Fitting a nanobody to an acidic helical surface

A surface rich in glutamate is awkward to bind: carboxylates give up their water reluctantly, so a binder must offer them hydrogen bonds or positive charge while also covering the nonpolar side chains nearby. That is the problem on this largely helical face of a bacterial DUF4326 domain-containing protein. All structures and binding effects here are computed, not measured, and may be mistaken.

Target: MSDLITQPMRIQRKRVKGWRLPANTVCVTRPGPWGNPFGSASEFNEAVECCSELRHVPEWMDFEKGQRILWIIEHMDELKGKNLACYCPPEKRCHADMLLIWSNL

Starting nanobody: QVQLQESGGGLVQAGGSLRLSCTASGRTEILGFMGWFRQAPGKEREFVATVSSLGRLTDYADSVKGRFTISRDNAKNTVYLQMNSLKPEDTAVYYCAARPRPIRRSVDEYNYWGQGTQVTVSS

Here is the predicted structure of the unmutated complex.
């Protein structure tokens, strides 16, 4: 029962008084280290693909954003088994979607 | 579930060209790198080419560099392999493959495979 389909999930973080991050949950929003430094989930996803394959920031990628991605790749195992919280509504694609999958492989 | 369907194989003379296509269906949003492998009779399946999800990173086996080009059209969920300057040793069944796991570099981590399409290069 611990495969990614049935366990860790994406949680919508709320901007309301009294809301707290649930137990066993990591916030993946900016400005935190897990935040998406790019303009879209698709760009984030490809950045992770490329930096993971190359093990360095490719020349065509913004260096600071690429360094953030390398950090995320290096620390990805820390997310295993944890829910991921972001502000995006459940129906919107978010960089958290693939982080959830990748970290639980 | 992801399904991969190859097309475009056939018989071609040495020096000729073919373009293979691979169309993905199902939960295609989870796919990262997609690529091509090939297997000649009596040999192990070998890597040919791969391309990242937005097309910005490609890689090729040494035996095909300069002759083959991989590309991707995400609007059609299709990956292409343009094969130029074909040689008899390129004769093989070509398989489309995809993986959702960009963290690992090994080709053994490809999770989804097509049925294969035959390419035969005659002298």
């Amino acid at each position: 029962m611990s495969d990614l389909i049935t366990q860790p999930m994406r949680i919508q973080r709320k901007r309301v008084k009294g809301w707290r991050l649930p137990a066993n949950t990591v916030c993946v929003t900016r400005p935190g280290p897990w935040g998406n430094p790019f303009g879209s989930a698709s760009e984030f996803n490809e950045a992770v693909e490329c930096c993971s394959e190359l093990r360095h920031v490719p020349e065509w990628m913004d260096f600071e954003k690429g360094q953030r991605i390398l950090w995320i790749i290096e620390h990805m195992d820390e997310l295993k088994g944890k829910n991921l919280a972001c502000y995006c509504p459940p129906e919107k694609r978010c960089h958290a979607d693939m982080l959830l999958i990748w970290s639980n492989l | 579930q992801v399904q991969l369907q190859e097309s475009g194989g056939g018989l071609v003379q040495a020096g000729g060209s073919l373009r293979l296509s691979c169309t993905a269906s199902g939960r295609t949003e989870i796919l990262g790198f997609m690529g091509w492998f090939r297997q000649a009779p009596g040999k192990e399946r070998e890597f040919v080419a791969t391309v990242s999800s937005l097309g910005r990173l490609t890689d090729y086996a040494d035996s095909v560099k300069g002759r083959f080009t991989i590309s991707r059209d995400n609007a059609k969920n299709t990956v292409y392999l343009q094969m130029n300057s074909l040689k008899p040793e390129d004769t093989a069944v070509y398989y489309c493959a995809a993986r959702p796991r960009p963290i690992r570099r090994s080709v053994d981590e490809y999770n989804y495979w097509g049925q294969g399409t035959q390419v035969t290069v005659s002298s």

Numbering runs sequentially along each chain, not by an antibody scheme. Swaps are always in the binder, and the starting design is the first running best.

We begin in CDR2 with Ser53Tyr+Leu54Gln, whose predicted binding seems far weaker than that of the running best. Binder Ser53 hydrogen-bonds to target Glu49, and binder Leu54 lies against target Ser42, Glu43 and Glu46. A bulky ring and a polar amide may suit this close fit poorly, but the variant has no reliable pose to inspect.

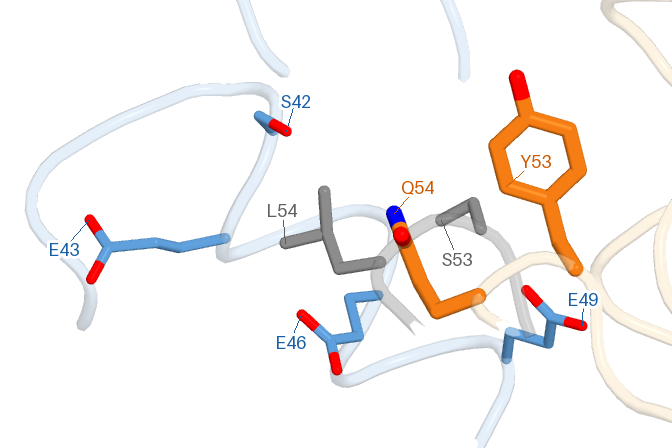
Ser53Tyr+Leu54Gln beside target Ser42, Glu43, Glu46 and Glu49, with old side chains gray, new ones orange and target residues blue. Only one of the repeated predictions is pictured each time, with dashes for its possible hydrogen bonds; the text follows the consensus of the predictions, so the two can differ.

According to the prediction, Leu54Ile+Arg56Tyr binds much worse than the running best. Binder Arg56 forms a salt bridge with target Glu46 and rests against target Trp60. Tyrosine could offer packing but not charge, a plausible cost, though the new placement is uncertain.

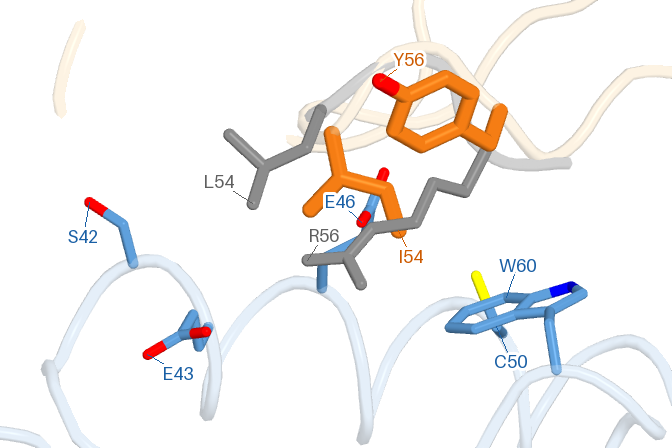
Leu54Ile+Arg56Tyr overlaid on the earlier pose, near target Glu43, Glu46 and Trp60.

With Leu54Val+Arg56Ile, modelled binding deteriorates sharply. No dependable complex emerges. Both replacements are shorter and branch near the backbone, and neither can pair with the charge on target Glu46.

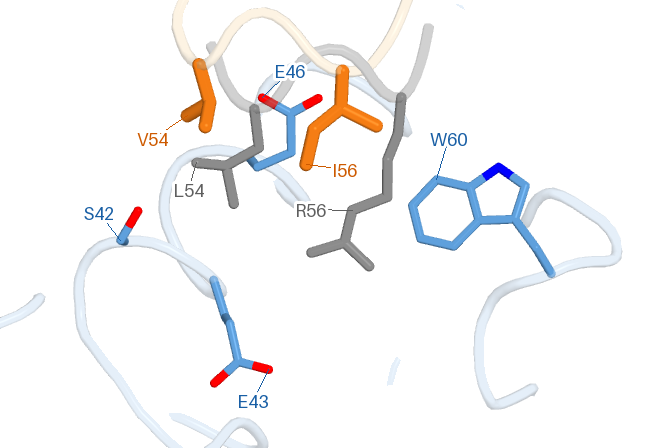
Leu54Val+Arg56Ile with target Ser42, Glu43, Glu46 and Trp60.

Ser52Gly+Pro100Arg is predicted to be very harmful. Binder Ser52 hydrogen-bonds to target Glu46, and Pro100 in CDR3 makes a backbone hydrogen bond with target Trp102. Losing the hydroxyl or loosening the loops could be responsible; without a settled pose we cannot tell.

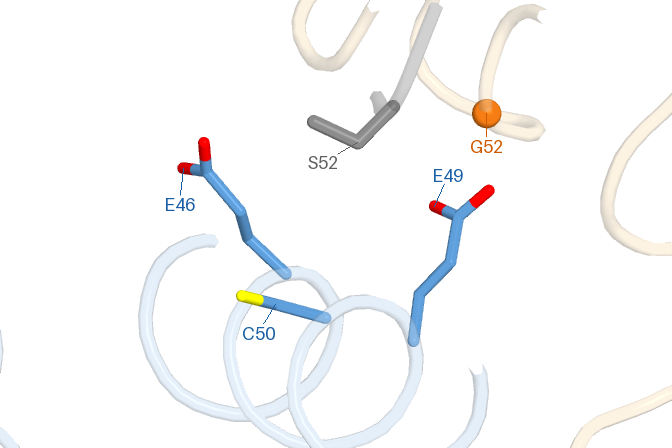
Ser52Gly with target Glu46, Glu49 and Cys50.

For Leu54Ile+Arg105Ile, the computed verdict is a large loss. Binder Arg105 sits against target Arg55, so removing it should relieve some repulsion, yet no convincing pose results. The altered branching at binder position 54 is a suspect, though the arginine's packing may also matter.

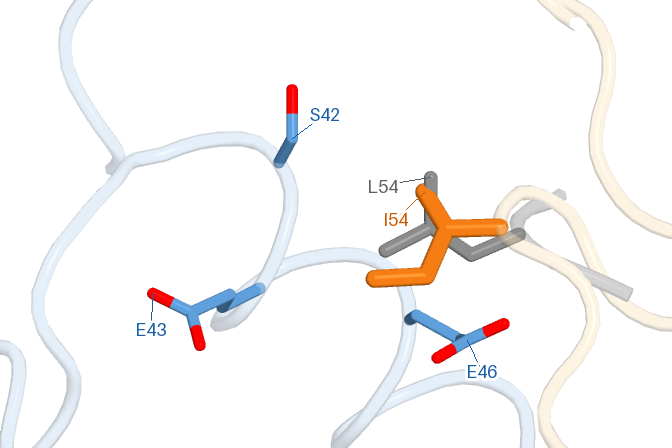
Leu54Ile with target Ser42, Glu43 and Glu46.

Predicted binding for Phe33Tyr+Leu54Val falls far below the running best. Phe33 in CDR1 lies across target Glu49 and Glu53. Adding a hydroxyl there and trimming the leucine are modest changes, but together they leave the docking unresolved, hinting at little tolerance along this helix.

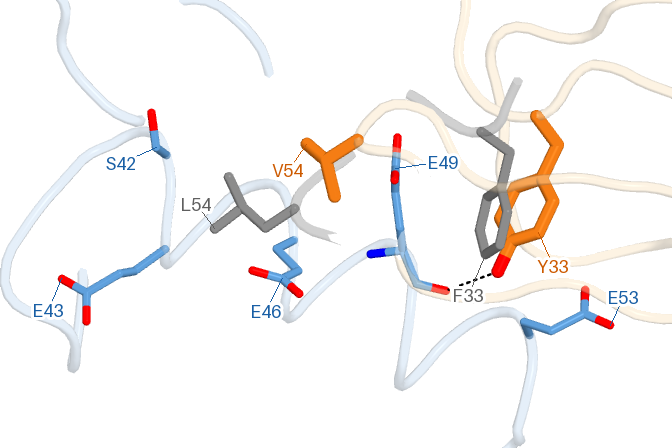
Phe33Tyr+Leu54Val with target Glu43, Glu46, Glu49 and Glu53.

The model has Leu54Thr+Arg56Asp binding much worse. Aspartate puts a negative charge where arginine paired with target Glu46, and threonine offers less nonpolar surface than leucine. Repulsion is a reasonable guess, although there is no trustworthy pose.

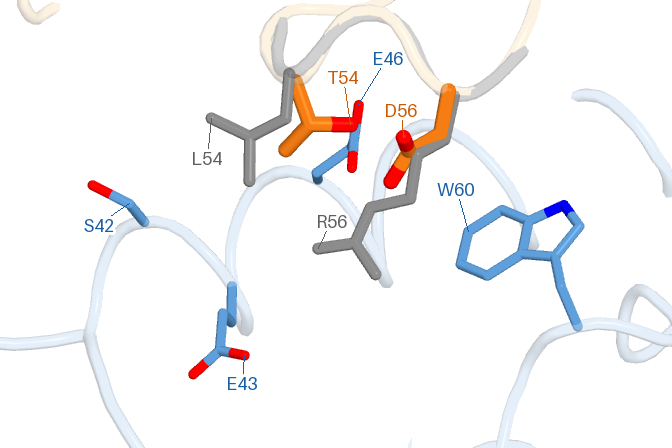
Leu54Thr+Arg56Asp overlaid on the earlier pose, near target Glu43, Glu46 and Trp60.

After Ser53Lys+Arg104Asn, expected binding drops steeply and the binder's position becomes uncertain. Binder Arg104 only grazes target Ser52 beforehand. Lysine looks attractive beside target Glu49, but may be too long to replace serine's close hydrogen bond.

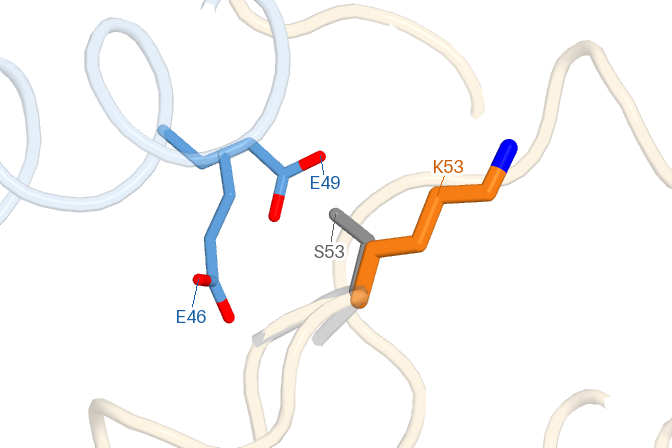
Ser53Lys overlaid on the earlier pose, near target Glu46 and Glu49.

Gly32His+Ile103Phe is also strongly detrimental in the prediction. Binder Gly32 just brushes target Glu49, while Ile103 in CDR3 leans on target Met76. Both swaps introduce rings, so crowding is possible, but no clear complex is available to confirm it.

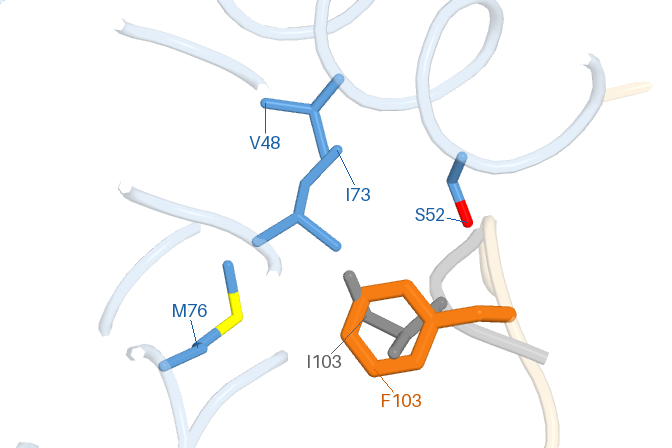
Ile103Phe with target Val48, Ser52, Ile73 and Met76.

The computed verdict on Phe33Arg+Leu57Met is a loss. The new arginine gains a salt bridge to target Glu53 and a backbone hydrogen bond with Glu49. In CDR2, methionine keeps the leucine's contacts with target Cys50 and Leu54 but not Glu53. The added polar bonds apparently fail to repay the lost packing.

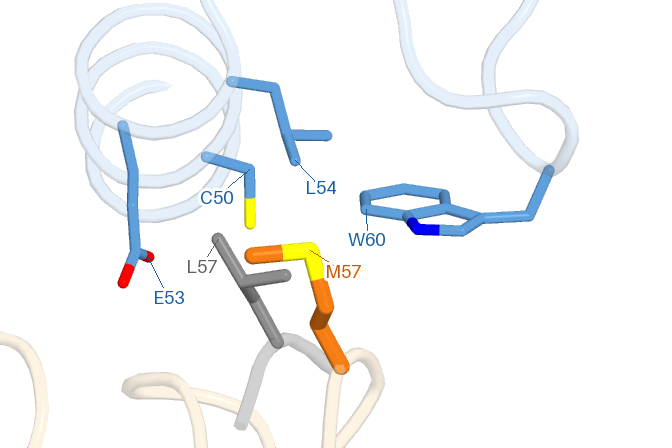
Leu57Met with target Cys50, Glu53, Leu54 and Trp60.

Binding for Phe33Leu+Arg56Asn seems much weaker in the model, with no well-defined pose. Leucine gives up the flat ring over target Glu49 and Glu53, and asparagine lacks arginine's reach and charge toward target Glu46. Either could account for it.

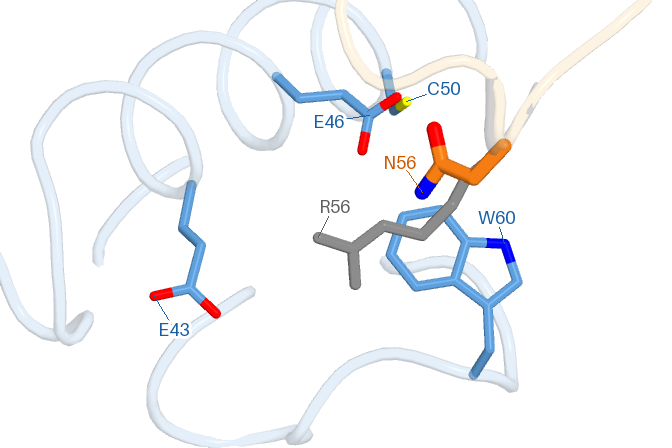
Arg56Asn overlaid on the earlier pose, near target Glu43, Glu46, Cys50 and Trp60.

According to the prediction, Ile30Val+Ser53Thr binds worse than the running best, which is still the starting design. Valine in CDR1 keeps the contact with target Ile101; threonine keeps the bonds to target Glu49 and adds a backbone hydrogen bond with Glu46. These contacts do not explain the decline.

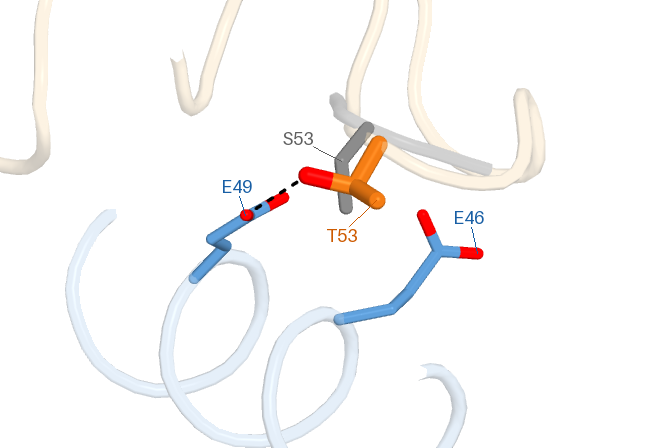
Ser53Thr with target Glu46 and Glu49.

With Glu29Asp+Arg101Asn, modelled binding improves greatly, and this becomes the running best. Asp29 in CDR1 skims target Arg93, as the glutamate did, and now Met98 too, while neighboring Ile30 gains packing against that methionine. Asn101 in CDR3 retains the arginine's contact with target Leu105. Shorter side chains may let the loops settle closer, but neither swap can be credited alone.

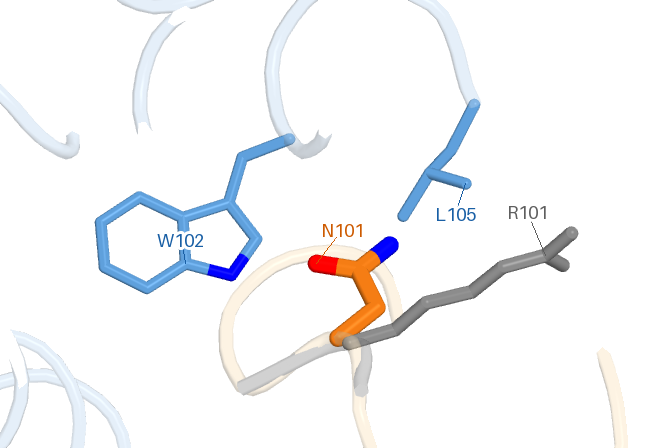
Arg101Asn with target Trp102 and Leu105.

On that new background, Asp29Arg+Leu57Ile is predicted to do serious harm, leaving no credible pose. The first swap brings positive charge near target Arg93; the second reshapes the side chain lying on target Cys50, Glu53 and Leu54. Both repulsion and poor fit are conceivable.

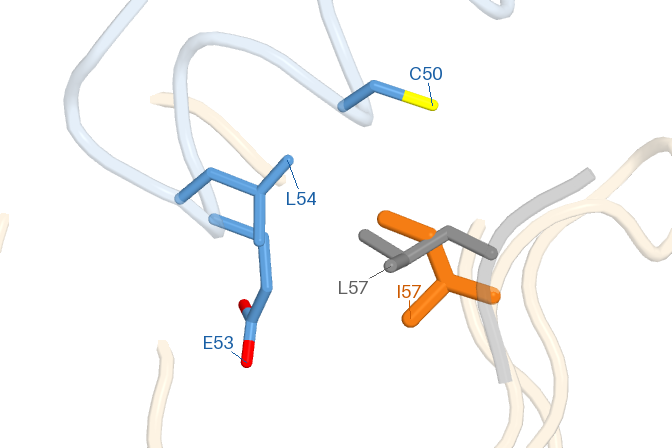
Leu57Ile with target Cys50, Glu53 and Leu54.

For Pro100Ile+Ile103Leu, the computed verdict is a gain, and both swaps join the running best. Ile100 preserves the backbone hydrogen bond with target Trp102, so that bond does not need proline. Binder position 103, by now touching target Val48, Met76 and Trp102, shifts to Ile73 and Met76. Leucine, branching farther out, may suit this nonpolar patch better, although the change at position 100 could contribute too.

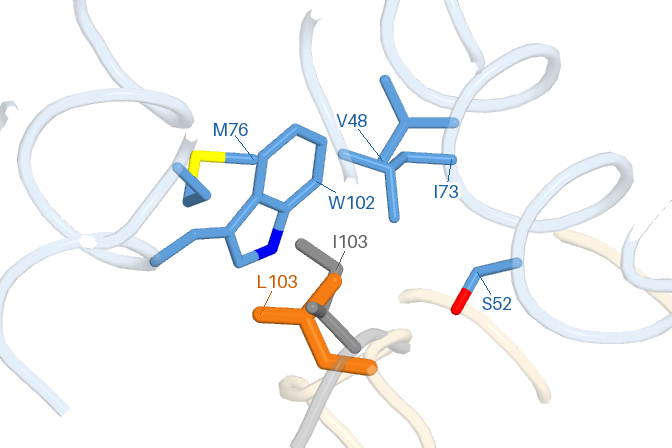
Ile103Leu with target Val48, Ile73, Met76 and Trp102.

Predicted binding for Arg27Glu+Leu57Ile is far lower than for the running best. Binder position 27 loses its faint contact with target Ile101. Isoleucine holds target Cys50 and Leu54 but loses Glu53, and the adjacent Arg56 salt bridge to target Glu46 disappears, suggesting a disturbance that spreads along CDR2.

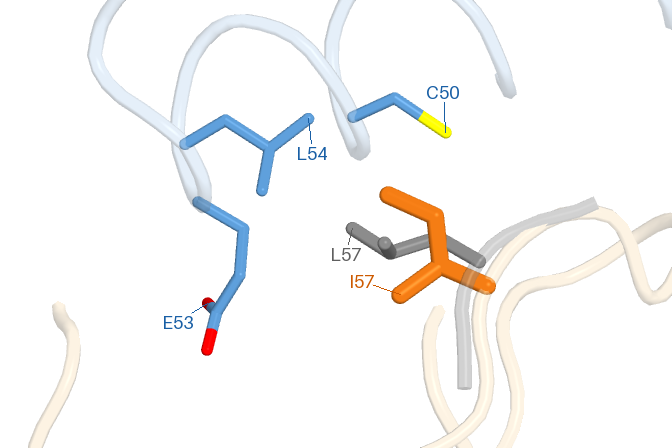
Leu57Ile beside target Cys50, Glu53 and Leu54.

The model has Leu57Trp+Pro102Leu binding much worse. Tryptophan touches target Glu53 and Leu54 but not Cys50. Binder Pro102 had nestled against target Val48, Glu49 and Trp102, with a backbone hydrogen bond to target Ser52; leucine touches only target Leu105. Binder Asn101 and Leu103 also lose their hold on target Leu105 and Met76, respectively, so the proline may have been shaping CDR3.

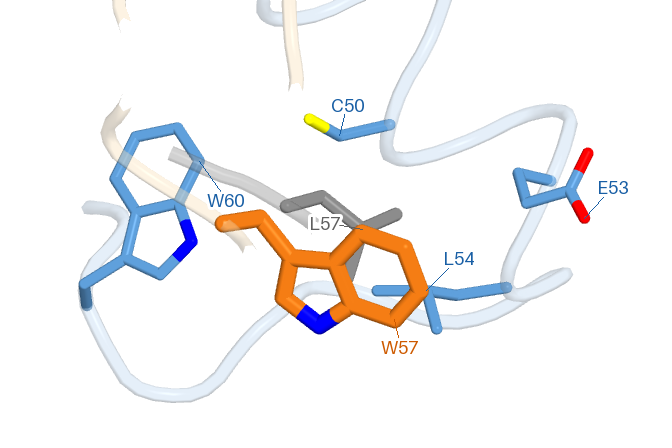
Leu57Trp with target Cys50, Glu53, Leu54 and Trp60.

The best design overall carries Glu29Asp+Pro100Ile+Arg101Asn+Ile103Leu. It is predicted to bind far better than the start, with a confidently modelled interface.

Final nanobody: QVQLQESGGGLVQAGGSLRLSCTASGRTDILGFMGWFRQAPGKEREFVATVSSLGRLTDYADSVKGRFTISRDNAKNTVYLQMNSLKPEDTAVYYCAARINPLRRSVDEYNYWGQGTQVTVSS

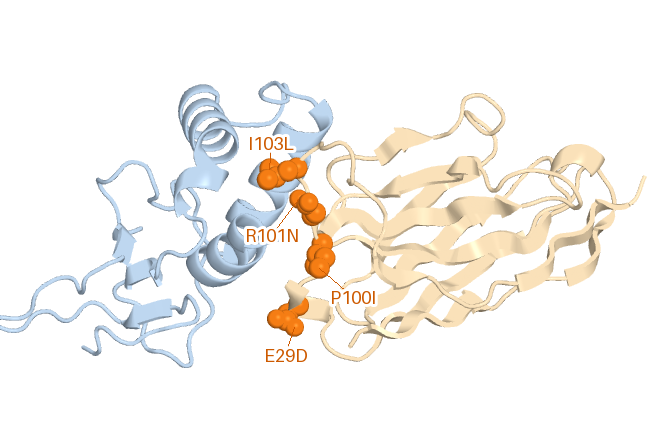
The whole final complex, with the target pale blue, the binder pale orange and side chains that differ from the start as orange spheres.

On the acidic helix, the predictions favor keeping CDR2 as it began: small hydroxyls at binder 52 and 53 for target Glu46 and Glu49, Gly55 contributing a backbone bond, Arg56 pairing with Glu46, and leucines at binder 54 and 57 for packing. Binder Phe33 covers target Glu49 and Glu53, while binder Arg99 and Arg104 form salt bridges with Glu53.

Toward the nonpolar residues, they favor binder Ile30 on target Met98, Pro102 against target Val48 and Trp102, and Leu103 on target Ile73 and Met76, accompanied by Asp29, Ile100 and Asn101. They argue against bulkier or differently branched side chains in CDR2, removing the charge at 56, replacing Pro102, and adding positive charge merely because a glutamate is near. Since every swap came with a partner, these preferences for individual positions remain inferences.